The target is an Apple domain-containing protein from Araneoidea.

Target sequence: MILNRPFIFTDSPCHRQWSFDRIPGVQLFGYDDKPLSNIESRDVCLEKCNIEDSFVCRSARYDRLKKTCVLSRHDRRTAPEAFRKSLRQVEYLENQCVTGGKHVH

Starting nanobody (VHH) binder, numbered sequentially like the target: QVQLQESGGGLVQAGGSLRLSCAASGSTFNIVITGWYRQAPGKQRELVAAIKRSGGIFYANSVKGRFTISRDNAANTVYLQMNSLKPEDTAVYYCNVEQRLPNGRFLSYWGQGTQVTVSS

None of these binders has been made or tested, so all structures and binding effects are predictions.

## Trial 1: positions 96 and 106

The binder's N96 hydrogen-bonds to target K48, while its F106 lies against target K34 and L36 and pairs backbones with S37. What do N96->I and F106->Y do together?

Result: Predicted binding is reduced, and the starting design remains the parent sequence. No reliable pose emerges. Isoleucine cannot make the side-chain hydrogen bond, which may matter, but neither swap is isolated here.

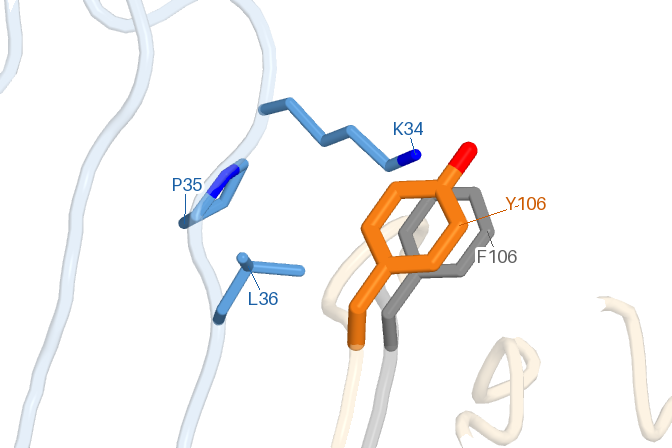
F106->Y beside target K34, P35 and L36, with the old side chain gray, the new one orange and target residues blue. Only one of the repeated predictions is pictured each time, with dashes for its possible hydrogen bonds; some don't hold up in repeat predictions, and the text doesn't count them.

## Trial 2: positions 59 and 106

The binder's Y59 only grazes target Q17, whereas F106 rests on target K34 and L36. How does Y59->E with F106->L fare?

Result: The pair gives a predicted loss and is dropped. The binder's placement is uncertain, and either swap could be responsible.

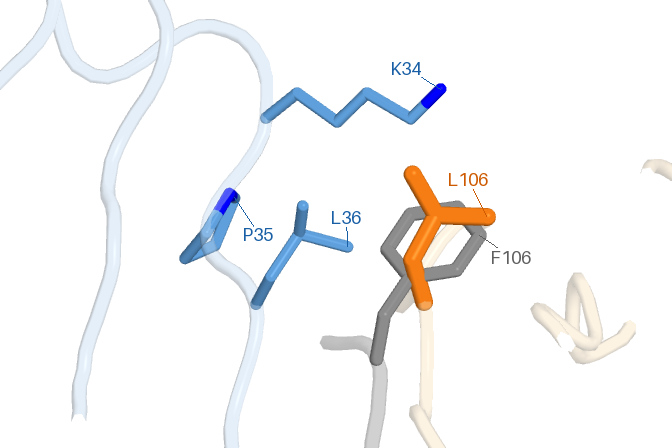
F106->L with target K34, P35 and L36.

## Trial 3: position 106

F106->Q puts a polar amide where the binder's ring meets target K34 and L36. What follows?

Result: Predicted binding falls, with no dependable pose, so F106 stays. Glutamine is probably a poor cover for leucine and the hydrocarbon stem of lysine.

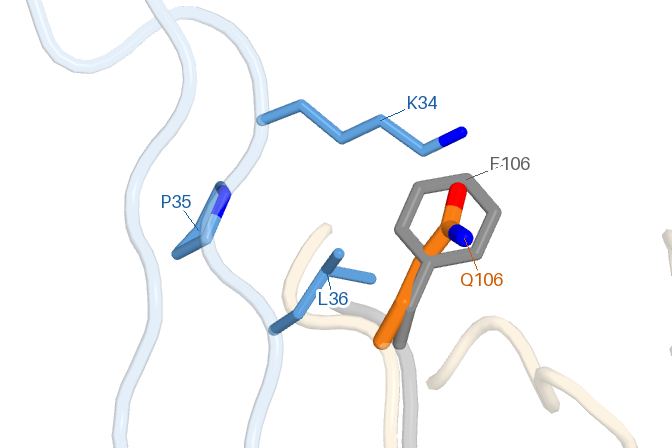
F106->Q with target K34, P35 and L36.

## Trial 4: position 52

The binder's K52, in CDR2, lies against target D53 and forms a salt bridge with it. What is the effect of K52->Y?

Result: This is a predicted loss, and K52 is retained. The variant has no clear docking position. Losing the positive charge or fitting in a rigid ring could each be the cost.

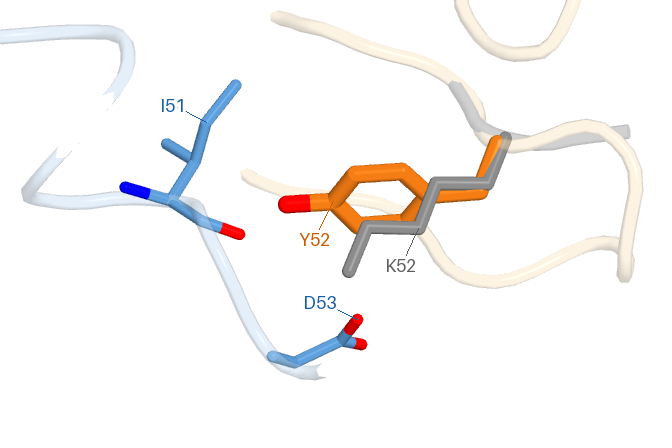
K52->Y laid onto the parent's pose, with target I51 and D53.

## Trial 5: position 106

F106->L now comes alone, keeping a hydrophobic binder residue against target K34 and L36. How does it compare?

Result: Predicted binding is reduced and the pose is unresolved, so the swap is discarded. Hydrophobicity alone seems insufficient, and a broad, flat ring may fit better.

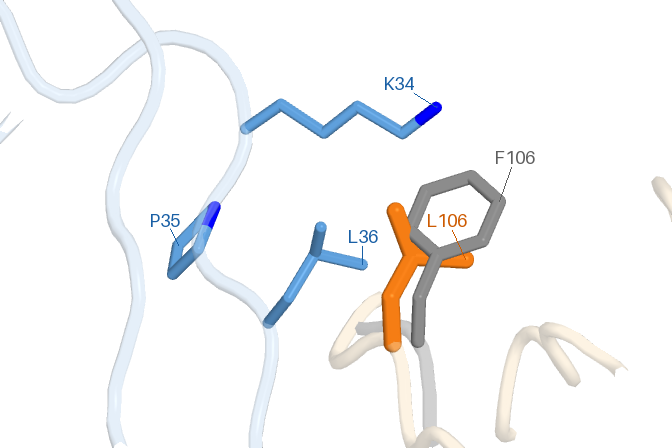
F106->L beside target K34, P35 and L36.

## Trial 6: position 58

The binder's F58 sits against target I51. What does the larger ring of F58->W do?

Result: Predicted binding is essentially unchanged, and the parent sequence keeps F58. Tryptophan also rests on I51, apparently finding no new partner for its extra surface. Elsewhere, binder S108 loses its hydrogen bond to the backbone of target N38.

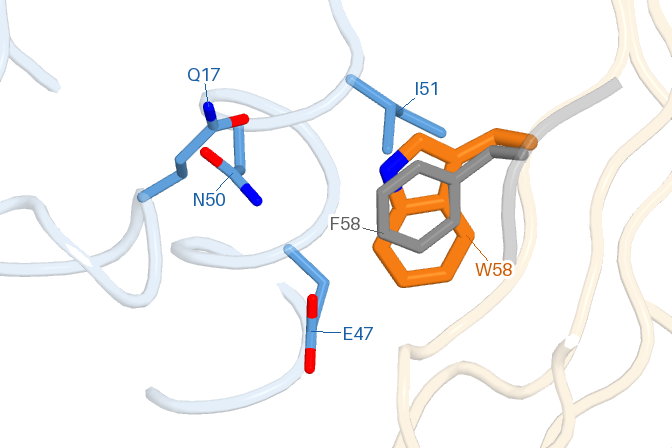
F58->W with target Q17, E47, N50 and I51.

## Trial 7: position 98

The binder's E98, in CDR3, forms salt bridges with target K34 and K48 and leans on L36 and K48. What happens when E98->D shortens it?

Result: A predicted gain makes this the new parent sequence. D98 keeps the K48 bridge and L36 contact but gives up K34, and binder S108 loses its bond to the target N38 backbone. The contacts do not explain the gain, though a shorter acid may cost less flexibility to hold in place.

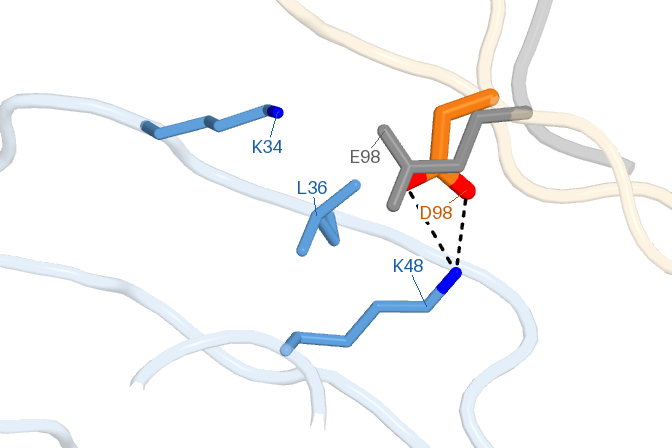
E98->D with target K34, L36 and K48.

## Trial 8: position 108

The binder's S108 uses its backbone to hydrogen-bond with target S37 and N38, and also rests against N38. How does S108->G fare?

Result: Predicted binding weakens, and the swap is set aside. No convincing pose is found. Glycine could still make backbone bonds, but its flexibility may loosen this stretch of CDR3.

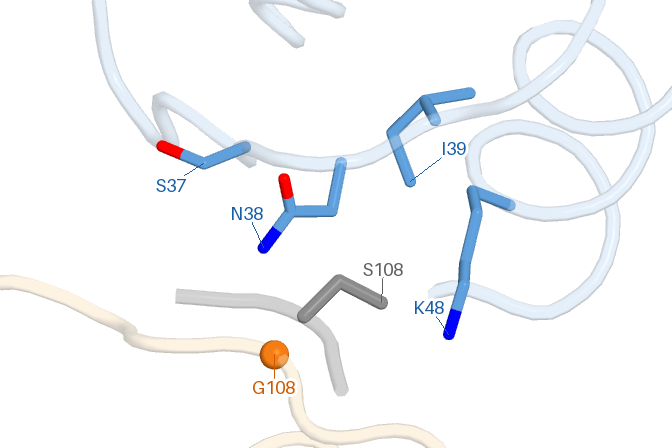
S108->G with target S37, N38, I39 and K48.

## Trial 9: position 106

With D98 in place, the binder's F106 covers target K34, P35 and L36 and pairs backbones with P35 and S37. What does F106->L do in this setting?

Result: The outcome is a predicted loss, so F106 remains. Leucine preserves the backbone bonds but no longer rests on P35. Binder R105 picks up target P35 and S37, but binder D98 leaves target L36 and binder R100 approaches the like-charged target K34. The smaller side chain probably covers this patch less well.

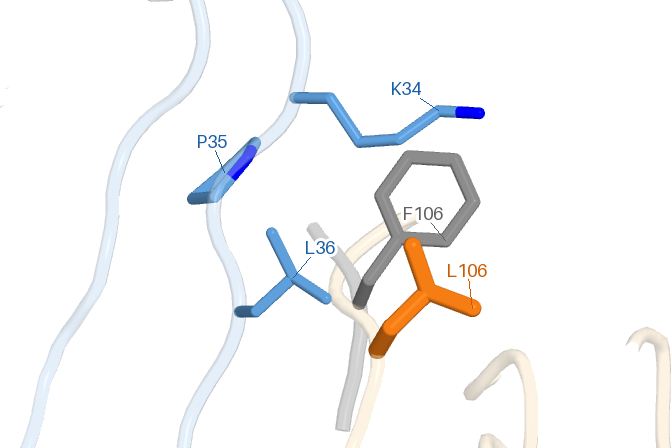
F106->L in the D98 binder, with target K34, P35 and L36.

## Trial 10: position 108

S108->D adds an acid where the binder's backbone bonds to target S37 and N38. What is the effect?

Result: Predicted binding drops, and S108 is kept. The pose shifts, leaving D108 against target L36 without those backbone bonds. Binder D98 gains a bridge to target K34 and binder I33 meets target E52 and D53, but binder K52 loses its bonds to target I51 and D53. Aspartate seems to disturb the backbone pairing that aligns the binder.

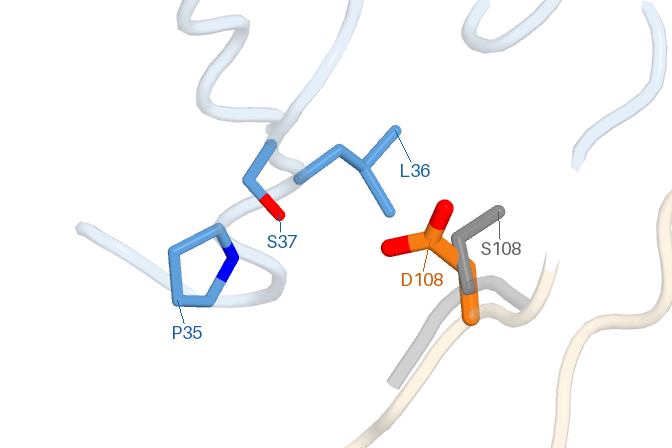
S108->D with the old binder laid onto the new pose, beside target P35, L36 and S37.

## Trial 11: position 106

F106->Y, alone this time, adds a hydroxyl to the binder ring covering target K34, P35 and L36. How does it compare with the parent sequence?

Result: Predicted binding is greatly improved, and Y106 is carried forward. It keeps the same packing and backbone bonds, while binder Y37 gains contact with target E47. No hydroxyl bond to the target appears, so the size of the gain is unexplained. The loss in trial 1 may reflect N96->I or the presence of E98.

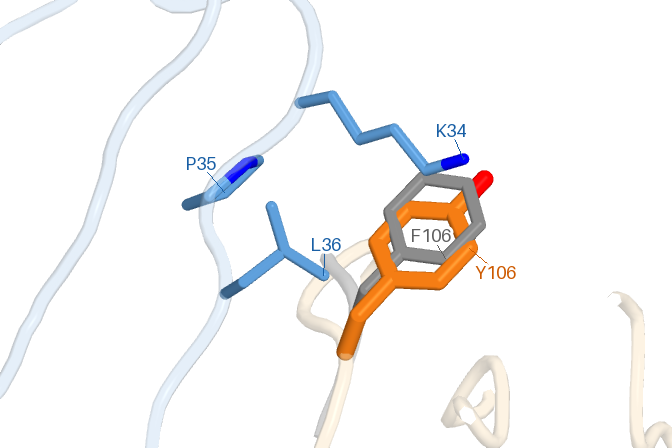
F106->Y with target K34, P35 and L36.

## Trial 12: position 98

The binder's D98 touches target L36 and forms a salt bridge with K48. What does the nonpolar D98->V do?

Result: A large predicted loss leaves D98 in place. The model cannot position the variant reliably. Valine might suit L36, but it cannot balance the charge of K48.

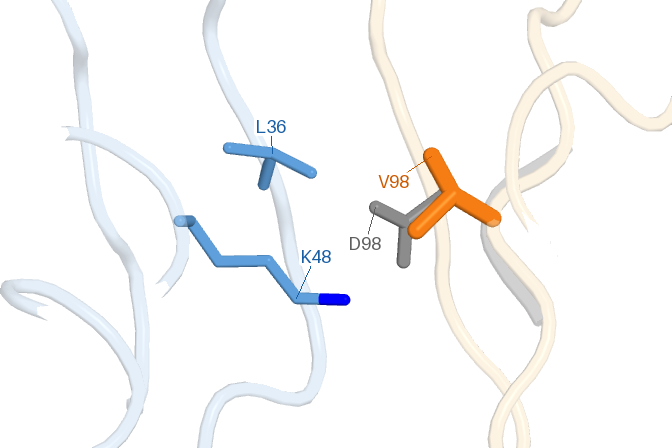
D98->V laid onto the parent's pose, with target L36 and K48.

## Trial 13: position 98

D98->I offers more hydrocarbon where the binder's acid meets target L36 and K48. What follows?

Result: Predicted binding falls sharply, with no trustworthy pose, and the swap is rejected. Extra nonpolar bulk apparently cannot replace the salt bridge.

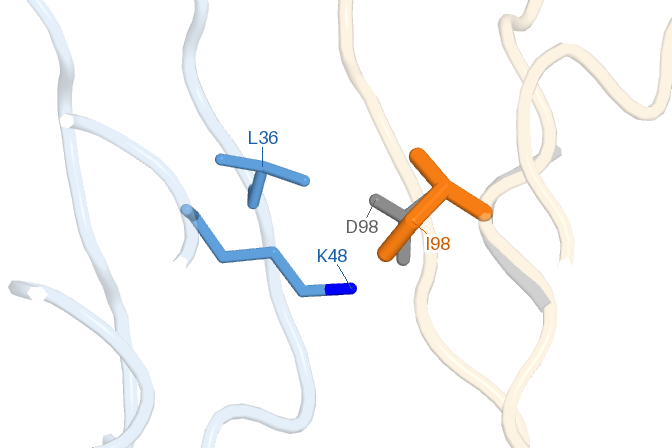
D98->I laid onto the parent's pose, with target L36 and K48.

## Trial 14: position 98

D98->S leaves a small, polar binder residue facing target L36 and K48. How does it fare?

Result: Predicted binding is greatly reduced and the pose is uncertain, so D98 stays. Since serine, valine and isoleucine all lose while both acids dock, negative charge is probably what this position needs.

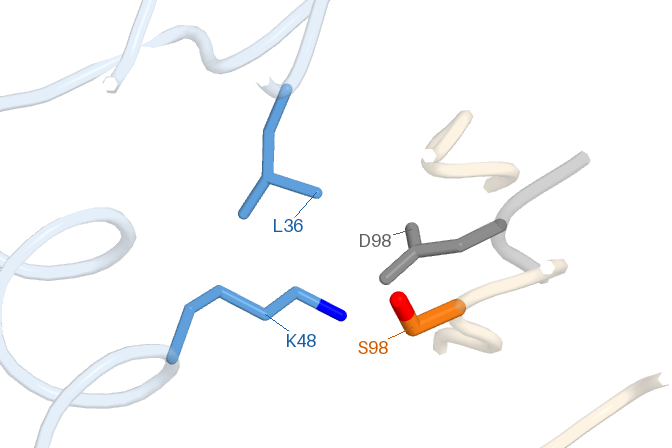
D98->S with target L36 and K48.

## Trial 15: positions 33 and 56

The binder's I33, in CDR1, touches target I51, while its G56 has no lasting target contact. What do I33->E and G56->S do together?

Result: The pair brings a predicted gain, and both join the parent sequence. E33 forms a salt bridge with target K48, and S56 hydrogen-bonds to target D53. Binder R45 now meets target V44. Binder K52 loses its D53 bridge, settles on target I51 and nears the like-charged K34. The new polar bonds plausibly outweigh these costs, though neither swap can be credited alone.

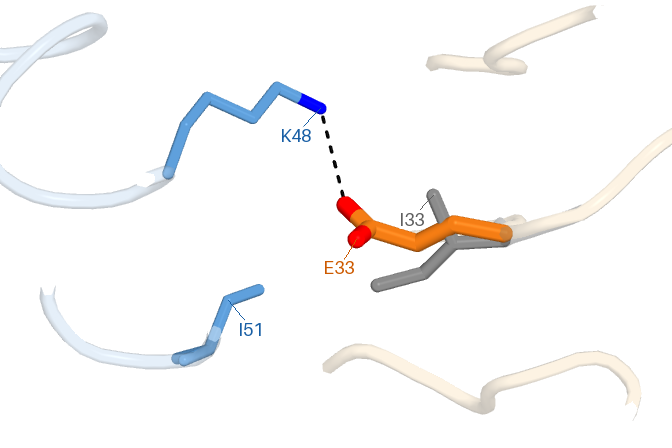
I33->E with target K48 and I51.

## Trial 16: positions 33 and 96

The binder's E33 and N96 both engage target K48, by a salt bridge and a hydrogen bond respectively. What is the effect of E33->K with N96->Q?

Result: The predicted loss is large, and neither swap is kept. No clear pose emerges. K33 would likely repel K48, and the longer Q96 may misplace its amide, but their effects cannot be separated.

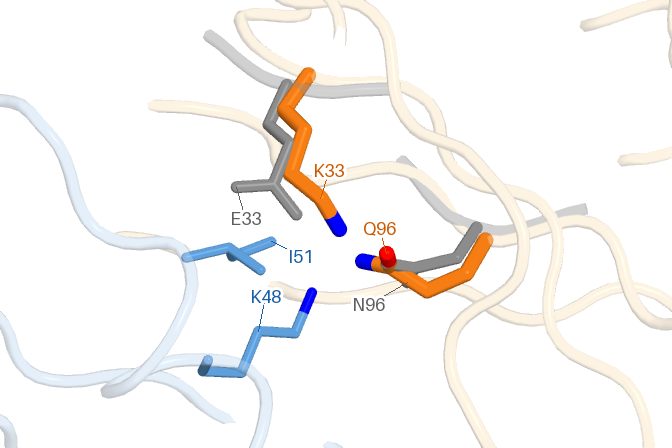
E33->K and N96->Q with target K48 and I51.

## Trial 17: position 106

The binder's Y106 covers target K34, P35 and L36 and pairs backbones with P35 and S37. What does Y106->W do?

Result: Predicted binding is reduced, so Y106 stays. Tryptophan keeps those contacts, but binder R45 loses target V44. The bulkier ring may subtly alter the binder's seating, though the contacts offer little explanation.

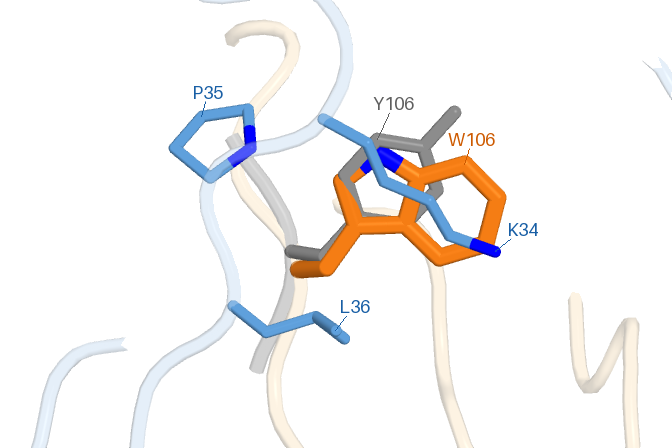
Y106->W with target K34, P35 and L36.

## What this target favors

The best design comes from trial 15 and carries I33->E, G56->S, E98->D and F106->Y. It has a confidently modelled interface and a large predicted gain over the start.

Final sequence: QVQLQESGGGLVQAGGSLRLSCAASGSTFNIVETGWYRQAPGKQRELVAAIKRSGSIFYANSVKGRFTISRDNAANTVYLQMNSLKPEDTAVYYCNVDQRLPNGRYLSYWGQGTQVTVSS

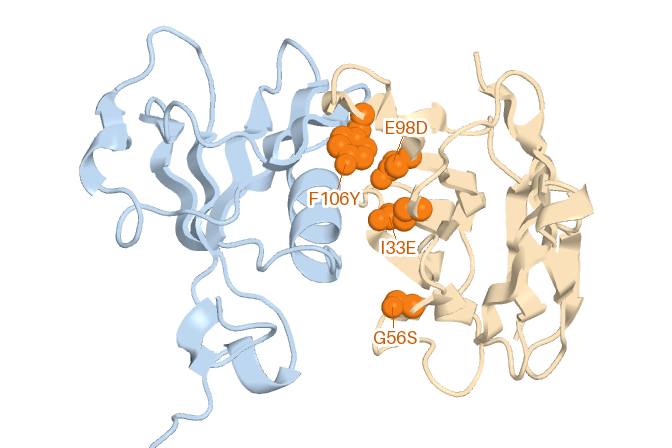
The final complex, with the target pale blue, the binder pale orange and the changed side chains as orange spheres.

The predictions favor surrounding target K48 with acidic and polar binder residues: an acid at 98, preferably aspartate, supported by E33 and N96. Along the target strand from K34 to S37, they favor tyrosine at binder position 106, with S108 continuing the backbone bonding to target S37 and N38.

Binder Y37, R45, L47, F58 and W110 cover the target helix at V44, E47 and I51, and enlarging F58 brings no predicted benefit. Near target D53, the favored design keeps K52 and adds S56, whose contribution is known only in combination with E33.

The predictions argue against neutral residues at binder position 98, leucine, glutamine or tryptophan at 106, glycine or aspartate at 108, and tyrosine at 52. Placing a positive charge beside target K48 or replacing binder N96 also looks unfavorable, although that evidence comes only from paired swaps.